# Stepwise redesign of a minibinder against Eaa1

The target is Eaa1, and the binder is a 90-residue minibinder.

Target sequence: MPKSPAERKAQQLPGSDLATVLGKWIPVSERMPIEFEAVIAFDGDQVYGEAMYSSDDGFTIDGYEPCDRLNLQNVTHWMPLPAAPQEVK

Starting design, the first working design: SPRSFGELVRAVIDRLFELARRAPRSHQRAMRRRIRMFLKAKSFRRILRIGRRDERAGMRLLRELARKMLRALRARFGPDTREIERWLDQ

Folding the sequences together gives this model.
Amino acid sequence: MPKSPAERKAQQLPGSDLATVLGKWIPVSERMPIEFEAVIAFDGDQVYGEAMYSSDDGFTIDGYEPCDRLNLQNVTHWMPLPAAPQEVK
Amino acid sequence: SPRSFGELVRAVIDRLFELARRAPRSHQRAMRRRIRMFLKAKSFRRILRIGRRDERAGMRLLRELARKMLRALRARFGPDTREIERWLDQ
């Protein structure tokens, strides 16, 4: 099967992976995010638009007060945040 | 070399943002975001609390966490972090 344009681009970009380019959910059983990576997380019920992963803390989100973070339970999938839009003139 | 926990905290933060500033422009925004996430992490905040009461423990834990952060930046963005890593080991 020929690779799609998005798949080819992902393979050409250093530090990027196919899931980032395609907006695809990654199971935690397949791989975990890199330390301190901001991600979109799914816990089987809700999607959290900006979580953070670290090996010391697991998946967390902002809490009810500034600088407070809450642990997410049972995160099953995650995806990287999309890149900023590319500007064309 | 930092002589107190507070000095080490400030120095680590300064070096992380300087690393982002010197990076290729295409990486700078993403690197700054990763650094801001590090500063928000529960593990980082916990180390700040520990270091206020036990500077030696705080400094040891901060060095360990900073090494994790530097490895993450290197793995994703490719900057040379060896100078900062050597500095942390002193």

All structures and binding outcomes described here are computational predictions, and none of them has been measured in an experiment.

## 1. M37→Q and K42→E

This step makes two mutations, M37→Q in helix 2 and K42→E at the start of helix 3. Together they are predicted to weaken binding, so the working design stays as it was. In that design, M37 lies against A38 and M52 of the target. K42 rests against the target's D57 and R69, hydrogen-bonds to N71, and makes a further hydrogen bond to D57 through its own backbone. With both mutations in place, neither new side chain has a position the prediction can be trusted on. A likely contributor is charge, since E42 would bring a negative group close to the acidic D57. The two effects cannot be separated here.

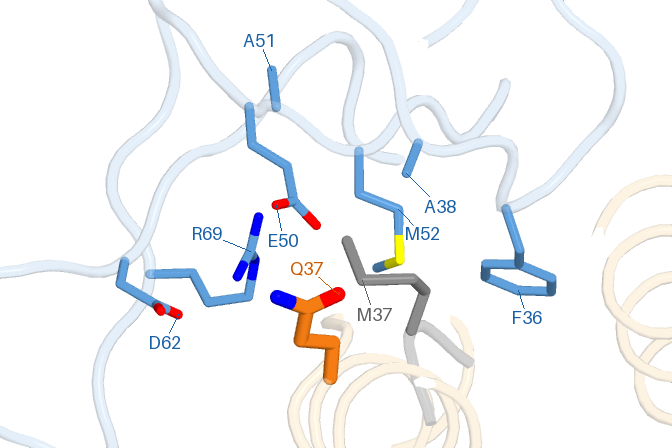
Close-up of M37→Q, with the old side chain in gray, the new one in orange and target residues, including A38, M52 and R69, in blue. Throughout, dashed lines are the polar contacts of just the one model drawn; the text follows the consensus of the predictions, so the two can differ.

## 2. M37→F and A72→L

Here M37→F in helix 2 is combined with A72→L in helix 4. Predicted affinity decreases sharply, and neither mutation is kept. M37 again starts from its place against the target's A38 and M52, while A72 sits against E35. Afterwards the model gives no dependable placement for F37 or L72. Both replacements remain apolar but are bulkier than the originals, so crowding may be part of the problem. Which of the two matters more is unknown.

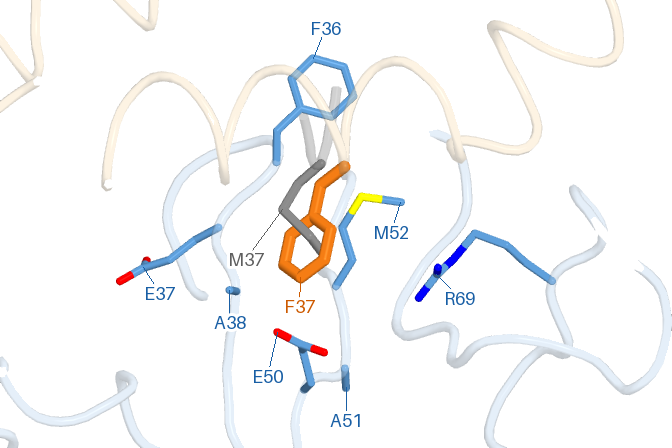
Close-up of M37→F, with target residues including F36, A38, E50 and M52.

## 3. M37→K and S43→A

M37→K is tried alongside S43→A in helix 3. Computed binding goes down, and the working design is unchanged. Before the step, M37 covers A38 and M52, and S43 hydrogen-bonds to the target's D57 with both its side chain and its backbone. Neither K37 nor A43 is placed reliably in the new model. Lysine carries a charge into a spot where methionine met the apolar side chains of A38 and M52, which may be a poor match. The loss of the serine hydroxyl could also count, and this pair does not tell the two apart.

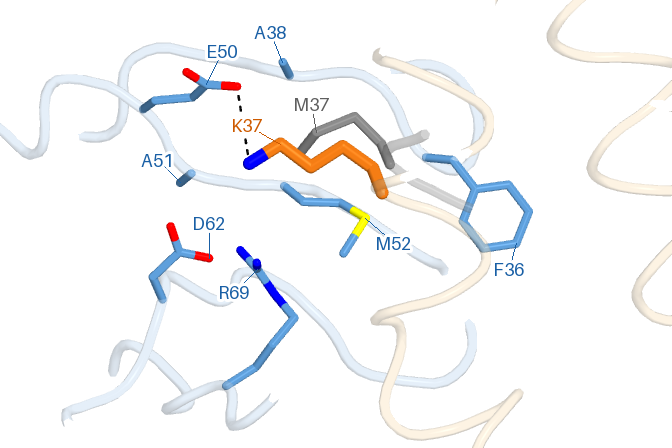
Close-up of M37→K, with target residues including A38, E50, M52 and D62.

## 4. K42→Y

The single mutation K42→Y, in helix 3, is predicted to weaken binding by a large margin, and K42 is retained. The lysine it replaces touches D57 and R69 of the target and hydrogen-bonds to N71, with its backbone also bonded to D57. Y42 has no settled position in the prediction, so those contacts cannot be counted on. Because nothing else changes, the loss belongs to this position. Tyrosine lacks lysine's positive charge, which probably suits the acidic D57 next to it.

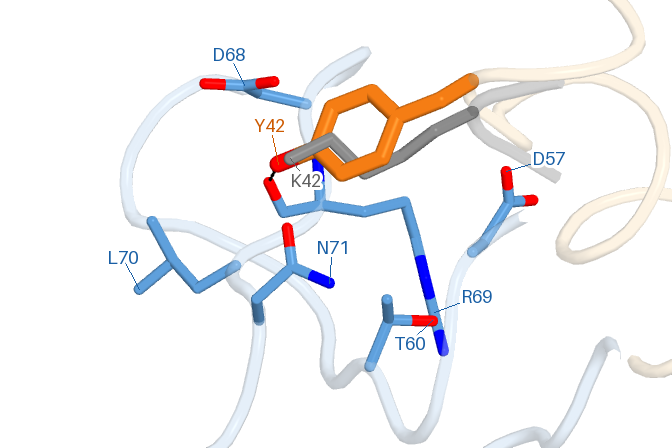
Close-up of K42→Y, with target residues including D57, D68, R69 and N71.

## 5. R34→N and M69→F

With R34→N in helix 2 and M69→F in helix 4, predicted binding is essentially unchanged. The working design therefore keeps R34 and M69. R34 hydrogen-bonds to the backbone of the target's E35 and lies along F36 and E37. N34 gives up that packing but hydrogen-bonds to the backbone of F36 instead. At position 69, phenylalanine rests on F36 just as methionine did, and the unmutated M37 now also reaches E50. The level result may reflect how much is preserved: a polar group at 34 still bonds to the target strand, and an apolar one at 69 still covers F36.

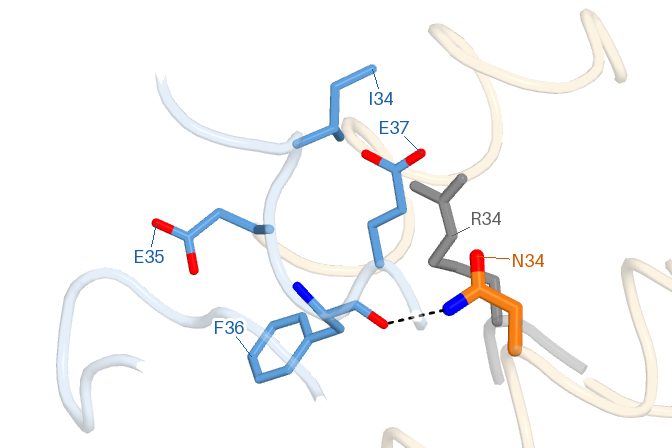
Close-up of R34→N, with target residues I34, E35, F36 and E37.

## 6. S43→N and M69→E

S43→N in helix 3 and M69→E in helix 4 are made together, and predicted affinity drops steeply. Both are discarded. S43 is the residue bonded to the target's D57 through side chain and backbone, and M69 sits on F36. The model is unsure where either replacement goes. E69 would set a negative charge against the aromatic, apolar F36, a plausible source of trouble given that phenylalanine was tolerated there in step 5. Asparagine's share in the loss remains open.

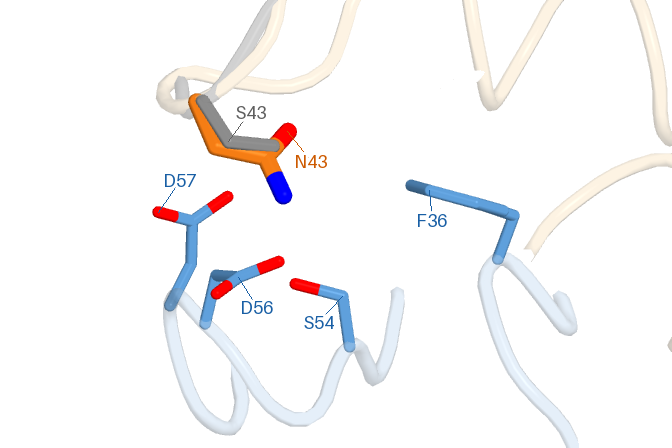
Close-up of S43→N, the variant laid onto the earlier design's pose, with target residues F36, S54, D56 and D57.

## 7. R33→L and K40→N

Two helix 2 mutations, R33→L and K40→N, are predicted to weaken binding, and the working design does not change. R33 rests on the target's L81. K40 forms a salt bridge with D62, although it also lies near the like-charged R69. No trustworthy contacts are modelled for L33 or N40. Both new residues are uncharged, so neither can offer a salt bridge to the target's acidic side chains, which may explain some of the loss.

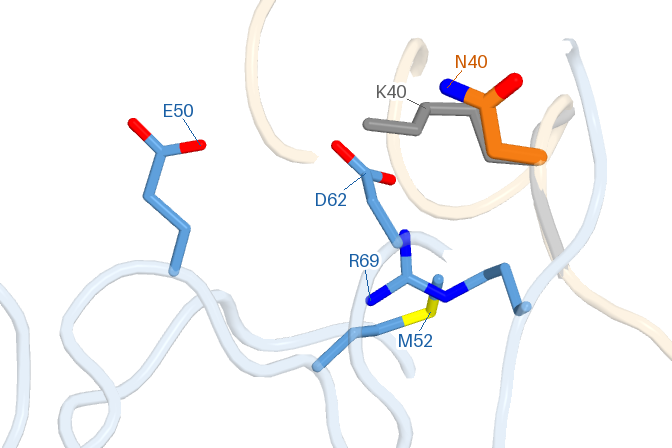
Close-up of K40→N, with target residues E50, M52, D62 and R69.

## 8. R29→E and K40→E

R29→E and K40→E, both in helix 2, give stronger predicted binding. Both are carried forward into the working design. R29 had only grazed the target's A84, and E29 makes no lasting contact. E40 loses the salt bridge with D62 and now sits near that like-charged residue, while resting against C67 and R69. The binder also shifts on the target. R33 forms a salt bridge with D62, M37 reaches E50, and R34 moves onto A38, giving up its bond to the backbone of E35 and its packing on F36 and E37. R33 may offset the repulsion between E40 and D62, but the contacts do not fully account for the gain or assign it to either mutation.

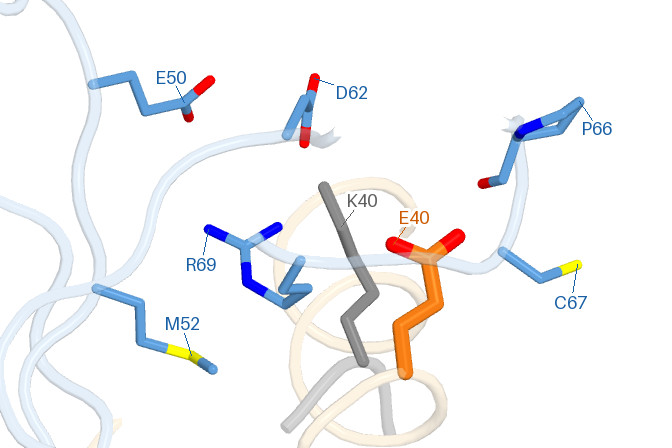
Close-up of K40→E, with target residues including D62, P66, C67 and R69.

## 9. R76→V

R76→V, a single mutation in helix 4, causes a large decrease in predicted affinity, so R76 stays. This arginine hydrogen-bonds to the backbone of the target's L81 and P82 and lies against L81. V76 keeps no stable contact with the target, and M37 loses its touch on E50. Valine's side chain is apolar and cannot form hydrogen bonds, which probably explains much of the loss.

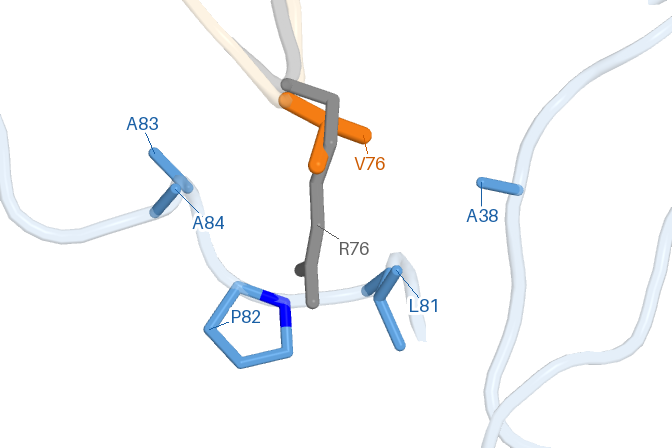
Close-up of R76→V, the old binder laid onto the new pose, with target residues including A38, L81, P82 and A84.

## 10. R34→Q

Computed binding goes up with the single mutation R34→Q in helix 2, and Q34 joins the working design. In the pose reached at step 8, R34 bonds to the backbone of the target's F36 and touches A38. Q34 bonds to the backbone of E35 and packs against F36 and E37. The binder shifts again: R33 leaves D62 for A38 and L81, R36 gains a salt bridge with E50, and M37 loses its contacts with E50 and R69. Glutamine is uncharged yet still able to hydrogen-bond to the strand, which may suit this place, though the wider shift could contribute as well.

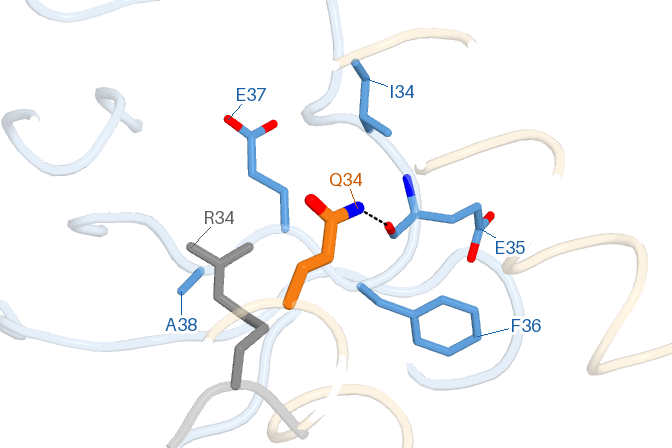
Close-up of R34→Q, with target residues including E35, F36, E37 and A38.

## 11. Q34→F and F38→S

Q34→F and F38→S, both in helix 2, are predicted to weaken binding severely, and the working design retains Q34 and F38. Q34 contributes its hydrogen bond to the backbone of E35 and its packing on F36 and E37, while F38 covers F36. The model does not place either substitute with any certainty. The pair puts an apolar ring where a hydrogen-bonding side chain had been, and a small polar group where a ring had been. That reversal may be costly, but the damage cannot be divided between the two.

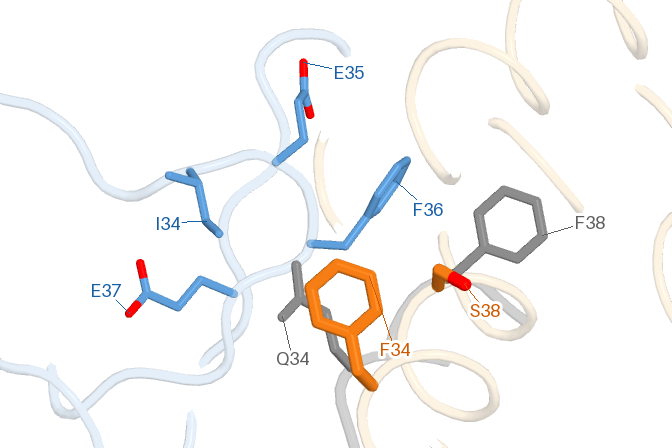
Close-up of Q34→F and F38→S, with target residues I34, E35, F36 and E37.

## 12. R45→L and R76→Q

Predicted binding is weaker with R45→L in helix 3 and R76→Q in helix 4, and neither is adopted. L45 still lies against the target's C67, as R45 did. R76, which now forms a salt bridge with E37 and also rests on I34, is replaced by a glutamine that keeps only the I34 contact. Elsewhere, K68 comes away from E35 and F36. Uncharged glutamine cannot form a salt bridge with E37, a likely part of the loss, although the effect of R45→L is not isolated.

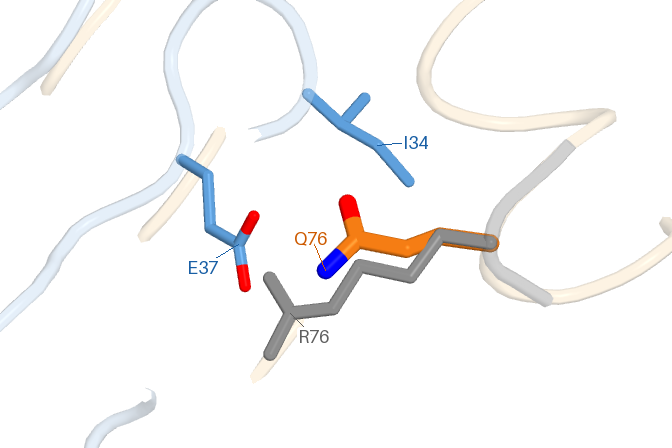
Close-up of R76→Q, with target residues I34 and E37.

## 13. E40→K and A75→H

E40→K in helix 2 returns that position to its original lysine, and A75→H is added in helix 4. The pair is predicted to strengthen binding, and both enter the working design. E40 had a salt bridge with the target's R69. K40 forms one with D62 instead, hydrogen-bonds to the backbone of P66 and touches C67 and R69. A75 made no stable contact, whereas H75 packs on I34 and E37 and hydrogen-bonds to E37. In the shifted pose, H27 reaches A83 and A84, while R33 leaves A38 and L81 and Q34 gives up the backbone of E35. Histidine can make polar contacts that alanine's small side chain cannot, which may help, but the gain belongs to the pair.

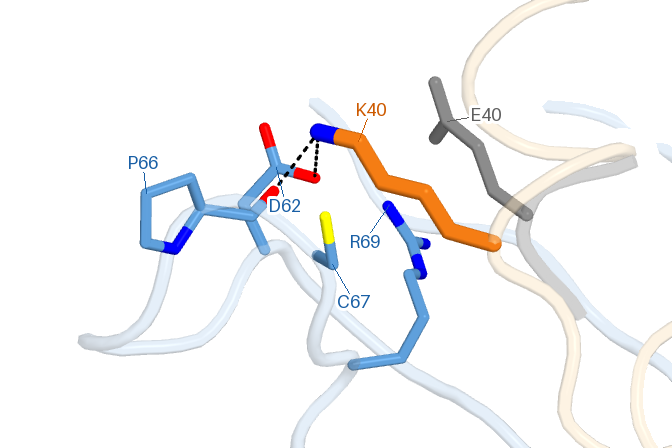
Close-up of E40→K, with target residues D62, P66, C67 and R69.

## 14. H27→D and A41→S

H27→D in helix 2 and A41→S in the loop after it lower the predicted affinity, and both are dropped. H27 packs on the target's A83, A84 and Q86 and bonds to the backbone of A84, but D27 holds no lasting contact. S41 sits against F36 and M52, which A41 had only brushed. The pose moves too: R33 returns to A38 and L81, Q34 switches its bond from the backbone of F36 to that of E35, M37 leaves R69, and F38 leaves M52. Losing the contacts of H27 is a reasonable explanation, though not an isolated one.

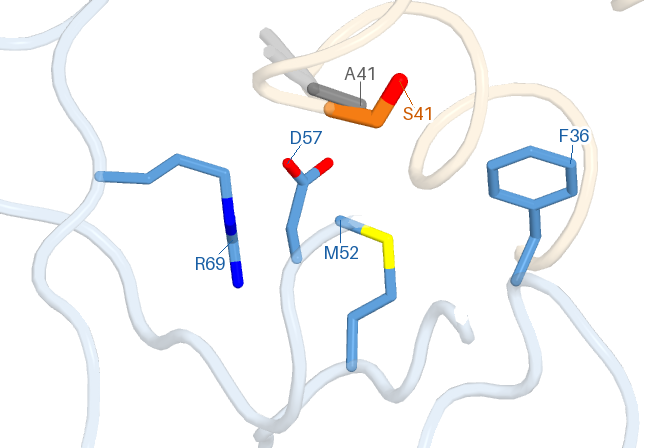
Close-up of A41→S, with target residues F36, M52, D57 and R69.

## 15. A41→R and K68→H

A41→R in the loop and K68→H in helix 4 produce a large fall in computed binding, leaving the working design as it was. A41 lies at the edge of contact with the target's F36, M52, D57 and R69, and K68 rests on E35 and F36. Neither R41 nor H68 can be positioned with confidence. Arginine is far larger than alanine and may crowd this close-fitting loop, but the part played by K68→H is unknown.

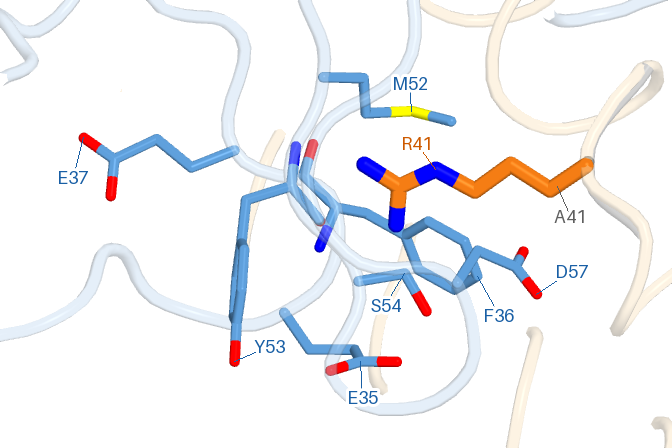
Close-up of A41→R, the variant laid onto the earlier design's pose, with target residues including F36, M52, S54 and D57.

## 16. R74→E

R74→E, a single mutation in helix 4, leaves predicted binding about the same, and R74 is kept. Neither the arginine nor the glutamate makes a stable contact with the target. The only difference noted is that the neighboring R71 no longer touches I34. A side chain that does not meet the target would be expected to matter little, even when its charge is reversed.

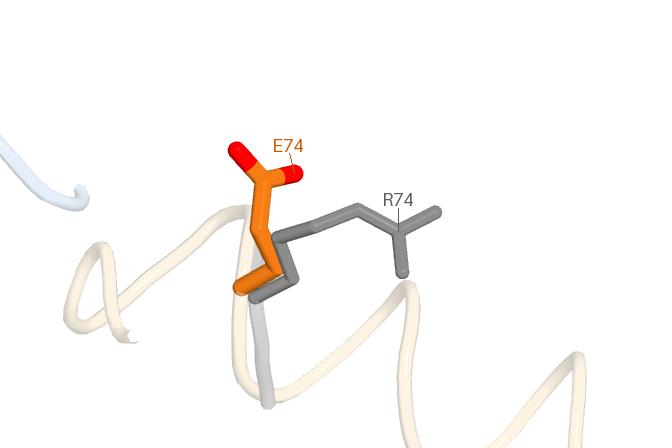
Close-up of R74→E, where no target residue is close enough to be drawn.

## The best design and what Eaa1 favors

The best design overall is the one reached at step 13. It differs from the start by R29→E, R34→Q and A75→H, with K40 restored, and its predicted binding is far stronger than that of the starting design.

Final design: SPRSFGELVRAVIDRLFELARRAPRSHQEAMRRQIRMFLKAKSFRRILRIGRRDERAGMRLLRELARKMLRALRHRFGPDTREIERWLDQ

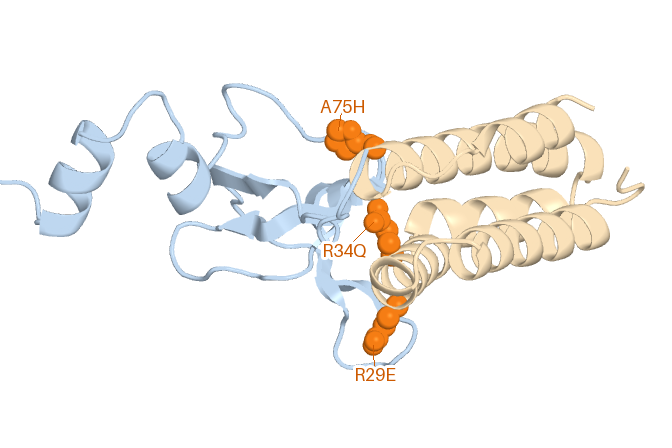
The whole final complex, with the target in pale blue, the binder in pale orange and the side chains that differ from the start as orange spheres.

The predictions favor a binder that covers the apolar part of Eaa1 while answering its charges and exposed backbone. Around F36 and M52, that means apolar side chains at M37, F38 and M69. Phenylalanine appears acceptable at 69, but no replacement tried at 37 helped, and each was tested with a partner. A41 is best left small.

Position 34 favors an uncharged side chain that can hydrogen-bond to the strand backbone at E35 or F36, with glutamine the best found. K42, beside D57 and N71, and R76, which reaches L81 and P82, have the clearest support, since single mutations there were costly. S43 is worth keeping near D57, with less certainty. Lysine at 40 suits D62 in the final pose, yet glutamate also appeared in an improved design, so its value depends on the surroundings. H75 against E37 and H27 near A84 look useful, though neither was tested alone.

The predictions advise against a negative charge facing F36 or D57, and against giving up the polar reach of R76. Position 74, away from the target, looks free to vary.